Researcher: The target is a bacterial ribosomal subunit interface protein.

Target sequence: MDIRIQSLKFDADTKLITFIEKKLAKLPKYYDEIRSIEVNLSLLPDFENKKVQFKIFIPGNDLVVERHSSRFEDAVIDCISVLKDLLVKVKEKKREI

Starting minibinder: MRIRIDEDQIFVFDEGELLLSVDRDLGPYNSYFYDPEEDRYIQIQDITDEEFEELARIVRRNSGSLRRLRRAIRRFVRRLRRRRQ

Predicted structure:
């Protein structure tokens, strides 16, 4: 499972990168066929200005989730919560066919 | 130009663009300044209470001119980075 973390017009802090990688390492528990994950970090013109987008590349079914918050960490946690639910649904749909 | 200064937060926006976002309580990688010469956001690490209050004063004193405000914030951020090196 390949992970790529990108930040738009800034250098992401190493501690933030490590936090994200640690959280993403747990996703295979929910769906074991994830090929790669792209993480896009950006800053919005808003008070809650930390945006996190995950692109999850699965054979035949790519997923995109994004959230924003006052902290990157919280946006990451919010994205992962949604991803867990989506991965369960992808697994259920695959079994029904 | 929109400015918001609270007890723990400083925000500056201009024409749909984030110029400054600082919070003294949210941790080290959640405060940023946009440097237009580099077209990049510069992280503001570990701002102390004294440094936060100084930045708030700078923003208030220069709120009448975007050019002056950007220059003043950039000078402040450069000073902080030199201290950390």
């Amino acid at each position: 499972m390949d992970i790529r973390i990108q930040s738009l017009k800034f250098d992401a802090d190493t501690k933030l990168i490590t936090f994200i990688e640690k959280k993403l390492a747990k996703l295979p528990k929910y769906y074991d066929e994830i090929r790669s994950i792209e993480v896009n970090l950006s800053l919005l013109p808003d008070f809650e200005n930390k945006k996190v987008q995950f692109k999850i590349f699965i054979p035949g079914n790519d997923l995109v989730v994004e959230r924003h918050s006052s902290r990157f960490e919280d946006a990451v946690i919010d994205c992962i919560s949604v991803l867990k639910d989506l991965l369960v649904k992808v697994k259920e749909k695959k079994r029904e066919i | 130009m929109r400015i918001r200064i609270d007890e723990d937060q400083i925000f500056v926006f201009d024409e749909g663009e984030l110029l400054l976002s600082v919070d003294r309580d949210l941790g080290p990688y959640n405060s940023y300044f946009y440097d237009p010469e580099e077209d990049r956001y510069i992280q503001i690490q570990d701002i102390t209470d004294e440094e936060f209050e100084e930045l708030a004063r700078i923003v208030r004193r220069n709120s009448g001119s975007l050019r002056r405000l950007r220059r003043a914030i950039r000078r402040f951020v450069r000073r902080l980075r030199r201290r950390r090196q």

All structures and binding effects here are computed by a model, not measured.

What does Y32K do in the binder?

Modeller: It is predicted to impair binding severely. The binder's Tyr32, on its fourth strand, lies against the target's Phe10, Leu43, Lys50 and Phe72. With lysine there, the model cannot place the binder reliably. A positive charge probably suits this largely hydrophobic patch poorly. The starting design remains the incumbent.

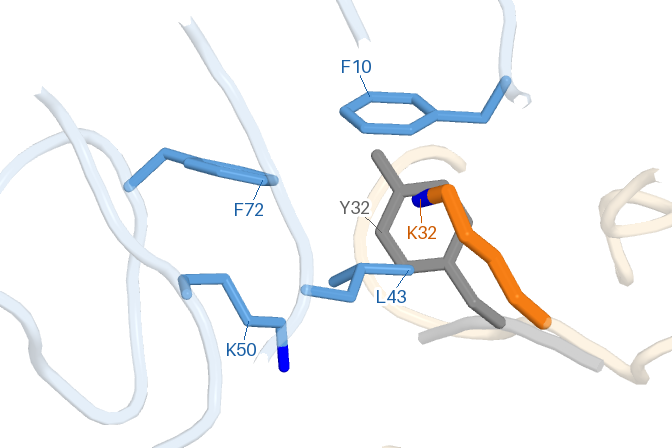
Y32K beside the target's Phe10, Leu43, Lys50 and Phe72, with the old side chain gray, the new one orange and target residues blue. Here and below, any dashes link polar atoms that lie close in one sampled model; the text follows the consensus of the predictions, so the two can differ.

Researcher: What about S21G+D39A?

Modeller: Predicted affinity decreases sharply, so neither is kept. Gly21 cannot make serine's hydrogen bond to the target's Asn49, and Ala39 gives up aspartate's salt bridge to the target's Lys9. The binder's Leu18 also leaves Asn49, though its Tyr41 gains contact with Lys9. Either substitution could be responsible.

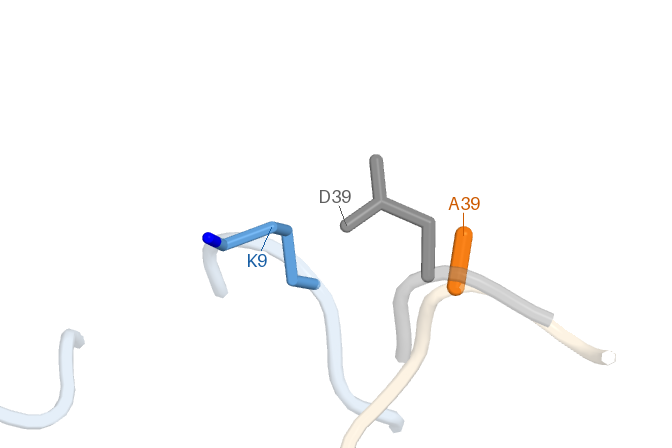
D39A and the target's Lys9.

Researcher: And F11S, on the binder's second strand?

Modeller: That is predicted to improve binding, and it becomes the incumbent. Phe11 rested on the target's Phe47, whereas serine only grazes Phe47 and Asn49. Elsewhere, the binder's Arg2 reaches Phe47, Leu18 reaches Leu43 and Ser21 adds a hydrogen bond to Lys50, while Leu26 leaves Ser70. Removing the ring may let the neighbouring strands settle against the target.

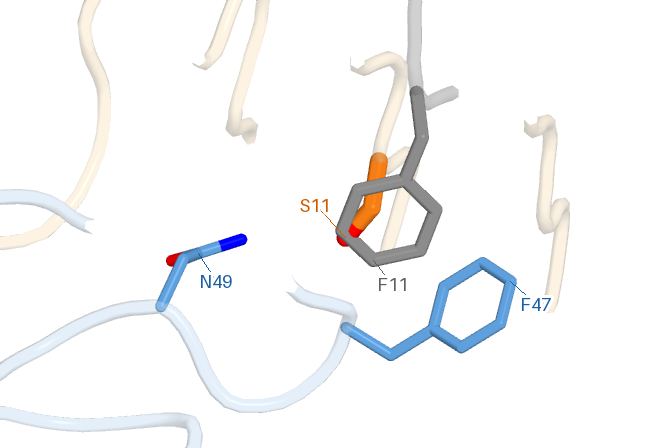
F11S with the target's Phe47 and Asn49.

Researcher: How does D39A fare alone?

Modeller: It scores far below the incumbent and is dropped. Alanine hardly reaches the target's Lys9, and the salt bridge is gone. The binder's Arg40 gains a hydrogen bond to the Phe10 backbone, while its Arg2 slips off Phe47. This substitution is costly by itself, which suggests that Lys9 needs an acidic partner.

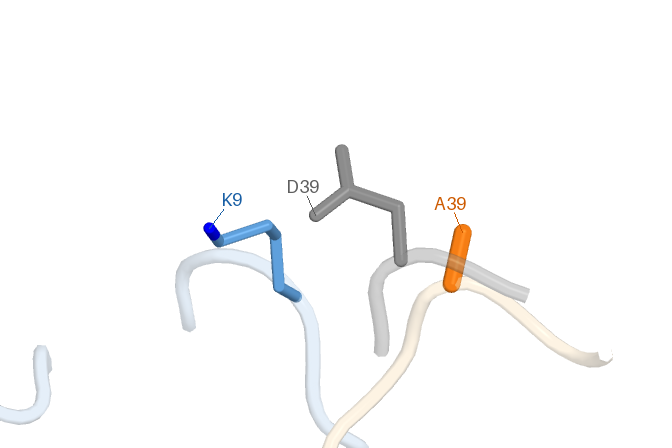
D39A next to the target's Lys9.

Researcher: What happens with R2Y+F13Y+L18Q+S21N?

Modeller: The mutant is greatly inferior by the score and is discarded. In the incumbent, Arg2 touches the target's Phe47, Phe13 covers Pro45, Asp46 and Phe47, Leu18 meets Leu43 and Asn49, and Ser21 hydrogen-bonds to Asn49 and Lys50. The mutant has no dependable bound arrangement. Making Leu18 polar may hurt, but the substitutions cannot be separated.

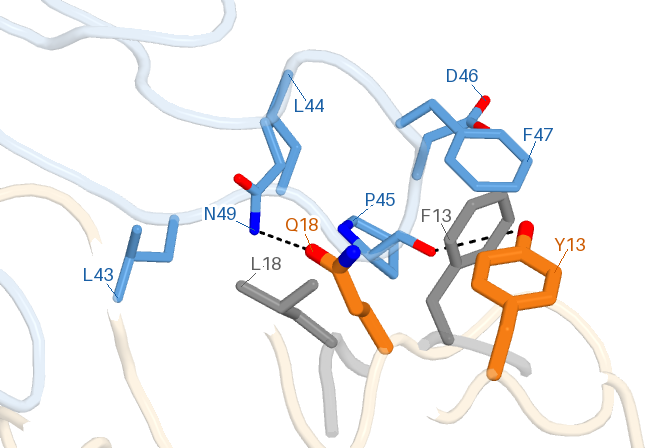
L18Q and F13Y along the target's Leu43 to Phe47 and Asn49.

Researcher: What does Q9T give?

Modeller: It is expected to reduce affinity, so the incumbent stands. The binder's Gln9, on the second strand, just brushes the target's Ser70 and Arg71, and threonine makes no lasting contact. The shorter side chain probably cannot reach that loop.

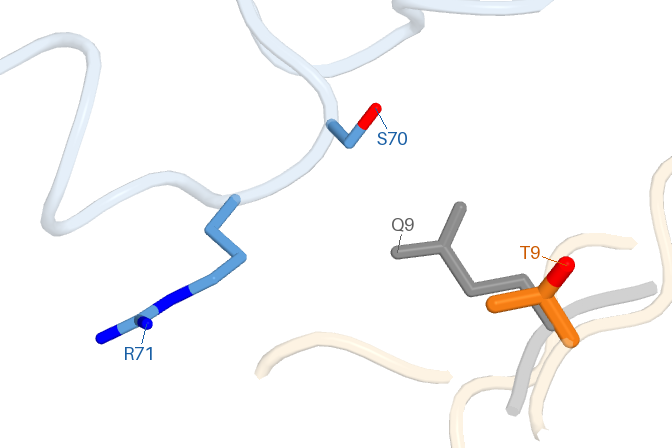
Q9T with the target's Ser70 and Arg71.

Researcher: How about E15W+Q43H?

Modeller: Predicted affinity falls steeply, and both are rejected. The binder's Glu15 skimmed the target's Pro45, and tryptophan finds no stable partner. His43 still touches the target's Asp13 but lacks glutamine's hydrogen bond to it. The binder's Gln45 picks up such a bond, while Tyr41 loses its packing on Lys9. The cost could come from an exposed tryptophan, the altered bonding, or both.

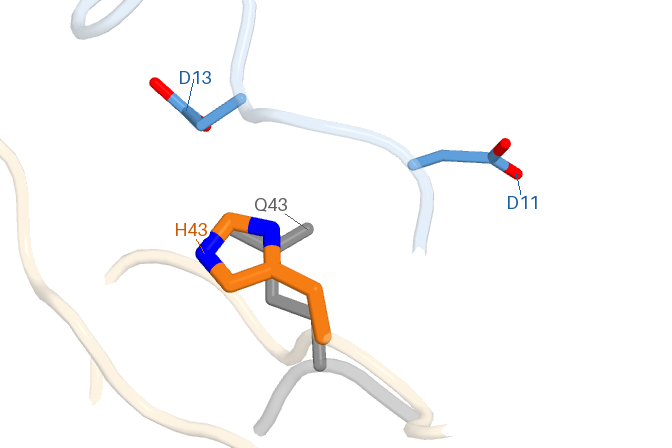
Q43H near the target's Asp11 and Asp13.

Researcher: Back at the binder's position 32, what does Y32M do?

Modeller: It is predicted to impair binding greatly, so tyrosine stays. Methionine touches the same target residues, Phe10, Leu43 and Phe72, although the binder's Gln43 loses its hydrogen bond to Asp13. Taken with the lysine result, this suggests that a flexible chain, even a hydrophobic one, cannot replace the broad, rigid ring.

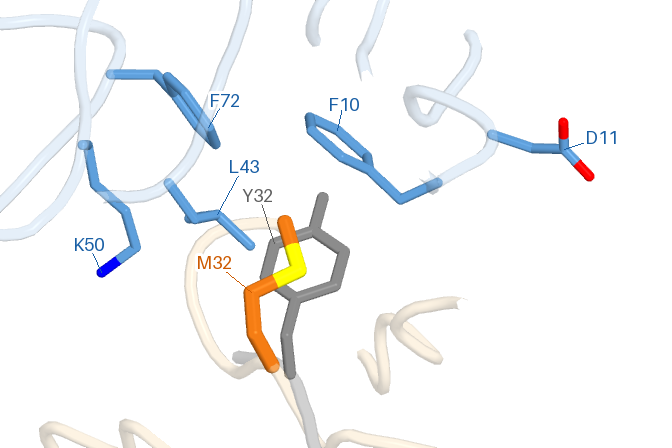
Y32M among the target's Phe10, Asp11, Leu43, Lys50 and Phe72.

Researcher: And Y32K+Y41L?

Modeller: This pair scores far below the incumbent and is set aside. Besides Tyr32, it replaces the binder's Tyr41, which lies against the target's Lys9 and Leu43 and forms a backbone-to-backbone hydrogen bond with Lys9. No trustworthy complex emerges. Y32K alone already had that effect, so we learn little about leucine.

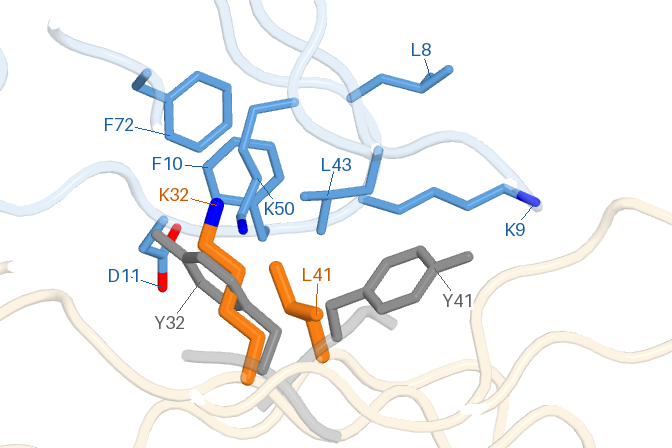
Y32K+Y41L laid onto the earlier design's pose, with the target's Leu8 to Asp11, Leu43, Lys50 and Phe72.

Researcher: What about L18F, on the binder's third strand?

Modeller: Predicted affinity decreases, and leucine is retained. The ring keeps contact with the target's Leu43 but trades Asn49 for Pro45. The binder's Ser21 loses its hydrogen bond to Lys50, while Arg2 gains a salt bridge to Asp46, Ser11 meets Phe47 and Leu26 meets Ser70. The added bulk may shift the fit unfavourably despite those new contacts.

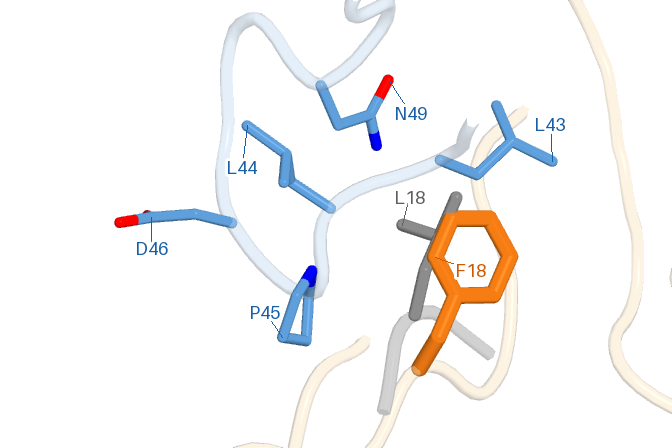
L18F with the target's Leu43 to Asp46 and Asn49.

Researcher: What comes of Q9F+F13I?

Modeller: The pair is expected to enhance affinity and takes over as the incumbent. Phe9 rests against the target's Ser70 and Arg71, which glutamine only brushed, and Ile13 keeps the contacts with Pro45, Asp46 and Phe47. The binder's Arg2 gains a salt bridge to Asp46 and Arg4 a hydrogen bond to Ser70. Its Tyr29 loses a hydrogen bond to Glu73, and Tyr41 its packing on Lys9. Better reach at position 9 would fit the threonine result, but neither substitution is isolated.

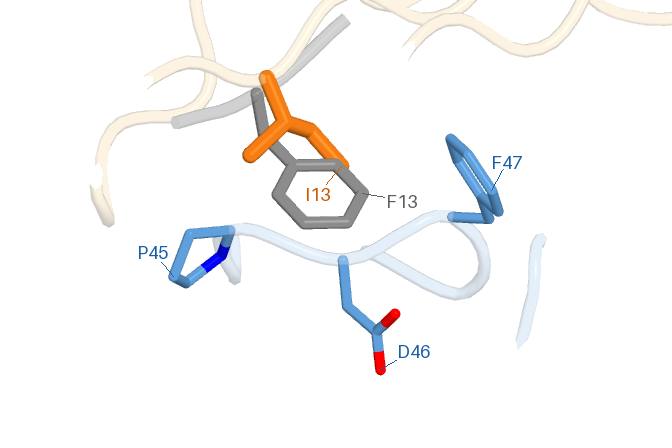
F13I against the target's Pro45, Asp46 and Phe47.

Researcher: And L26F+E51D?

Modeller: Predicted affinity is essentially unchanged, and the incumbent stays. In a binder loop, Phe26 lies on the target's Arg71 as leucine did. Position 51, in the binder's first helix, is off the interface with either acid. The binder's Leu18 loses contact with Leu43, at no evident net cost.

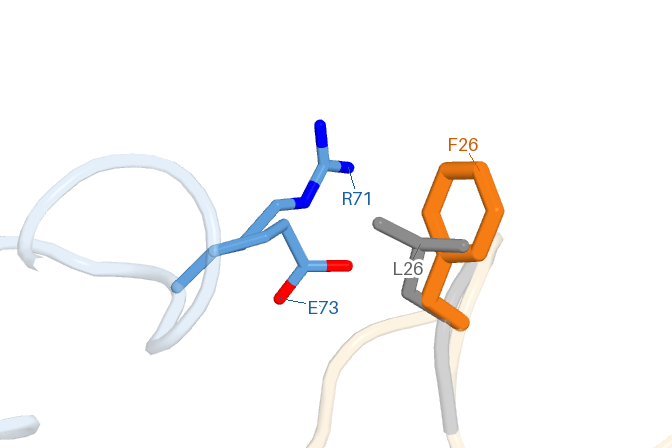
L26F near the target's Arg71 and Glu73.

Researcher: How does S11V+I13L+L18F+N30Q compare?

Modeller: It is far inferior by the score, and none of it is kept. Val11 gains a firmer contact with the target's Phe47, while Leu13 and Phe18 keep their predecessors' partners. Gln30 preserves asparagine's hydrogen bonds to Lys50, Phe72 and Glu73 but stops packing against Lys50. The binder's Arg2 loses its salt bridge to Asp46, and Arg4 and Phe9 lose Ser70, although Leu26 and Tyr29 gain hydrogen bonds to Arg71 and Glu73, respectively. L18F was unfavourable alone and may contribute, but the contacts do not single out a cause.

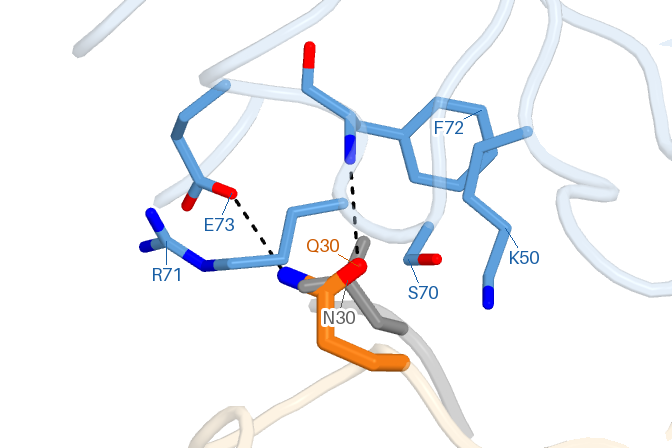
N30Q with the target's Lys50 and Ser70 to Glu73.

Researcher: What about E17R+L26F+Y29A+G64S?

Modeller: This mutant scores above the incumbent and replaces it. Glu17 grazed the target's Pro45, whereas Arg17 sits near the like-charged Lys9. Phe26 stays on Arg71, and position 64 remains off the interface. Tyr29 lay against the target's Asp13, Lys15, Leu16 and Glu73, but alanine makes only glancing contacts. The binder's Ser11 gains contact with Phe47, and Arg4 loses its hydrogen bond to Ser70. These contacts do not explain the gain, and no single substitution can be credited.

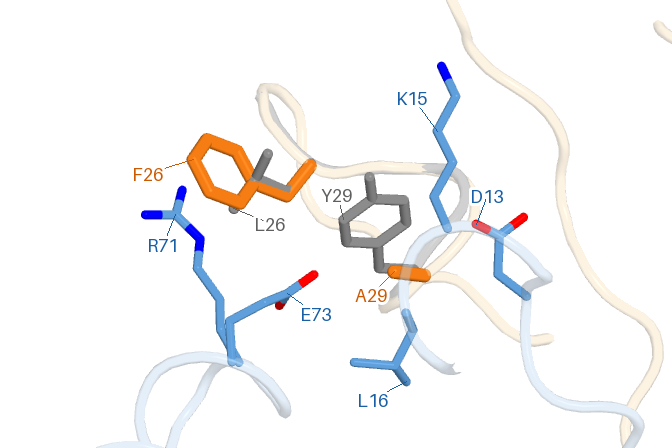
Y29A and L26F with the target's Asp13, Lys15, Leu16, Arg71 and Glu73.

Researcher: What does E7D+F52Y do?

Modeller: It scores about level with the incumbent and is not adopted. Neither the binder's loop position 7 nor its helix position 52 engages the target, before or after. Its Arg4 regains the hydrogen bond to Ser70 while Ser11 leaves Phe47.

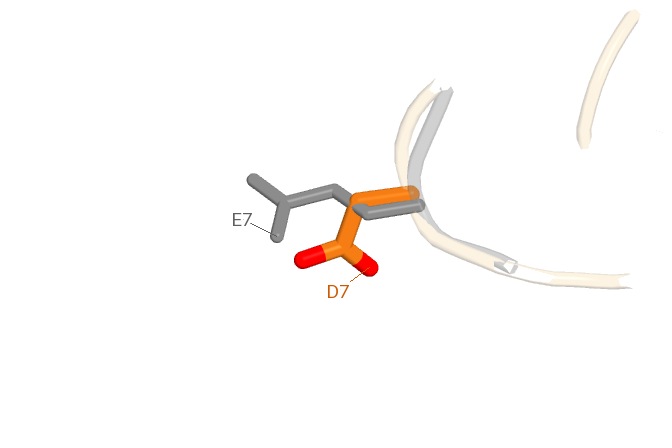
E7D, with no target residue close enough to draw.

Researcher: And L19Y+P36E?

Modeller: Binding is predicted to stay much the same, so the incumbent holds. Both binder positions, one in a strand and one in a loop, remain clear of the target. The binder's Arg17 moves away from Lys9, Arg4 bonds to Ser70 and Leu18 leaves Leu43, with little net effect.

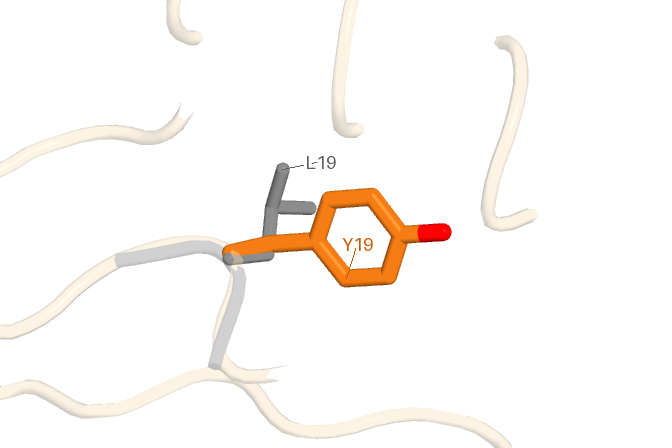
L19Y, with no target residue near enough to show.

Researcher: What about I47L+E51D?

Modeller: No real change in affinity is expected, and the incumbent is kept. These are conservative substitutions at binder positions with no sustained target contact, and the interface is undisturbed.

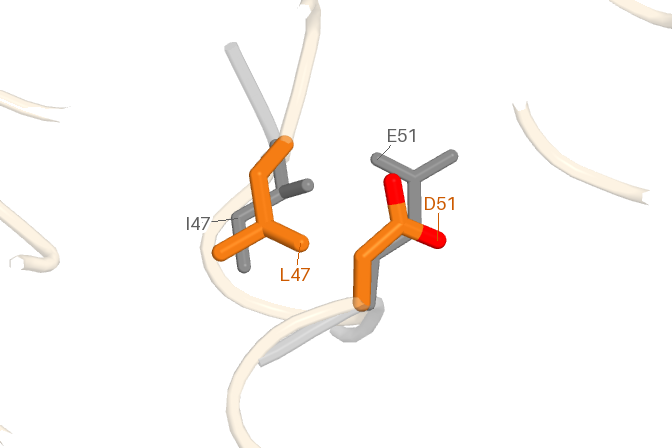
I47L+E51D, with no target residue within drawing range.

Researcher: Which design is best overall?

Modeller: The one carrying Q9F+F11S+F13I+E17R+L26F+Y29A+G64S. It scores far above the start, and its interface is confidently predicted.

Final sequence: MRIRIDEDFISVIDEGRLLLSVDRDFGPANSYFYDPEEDRYIQIQDITDEEFEELARIVRRNSSSLRRLRRAIRRFVRRLRRRRQ

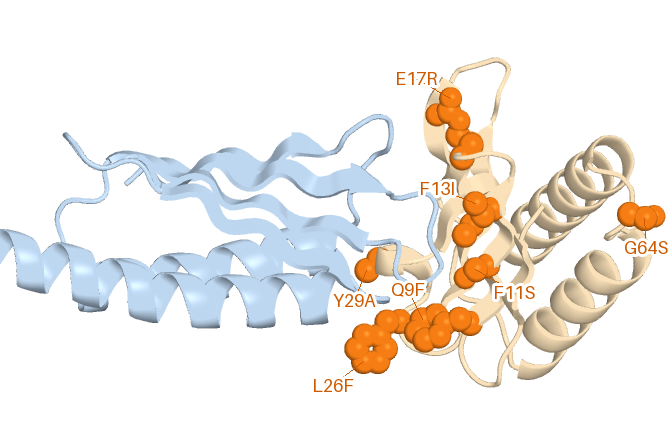
The whole final complex, target pale blue and binder pale orange, with side chains that differ from the start as orange spheres.

Researcher: What does this target want from a binder?

Modeller: The predictions most clearly favor tyrosine at binder position 32, against the target's Phe10 and Leu43, and aspartate at 39, paired with its Lys9. They also favor a small residue at 11, near Phe47, and leucine at 18, against Leu43 and Asn49. Phenylalanine at 9, on Ser70 and Arg71, and isoleucine at 13, over Pro45 to Phe47, are favored as a pair.

A polar network surrounds these in the final model. The binder's Ser21 bonds to Asn49 and Lys50, Asn30 to Lys50, Phe72 and Glu73, Gln43 to Asp13, and the Tyr41 backbone to Lys9. Its Arg2 and Arg40 pair with Asp46 and Asp11, and its Asp23 and Asp25 with Arg71. None of these positions was changed alone, so their individual worth is uncertain.

The predictions argue against lysine or methionine at 32, losing the acid at 39, threonine at 9 and phenylalanine at 18. Substitutions confined to positions away from the interface make little predicted difference.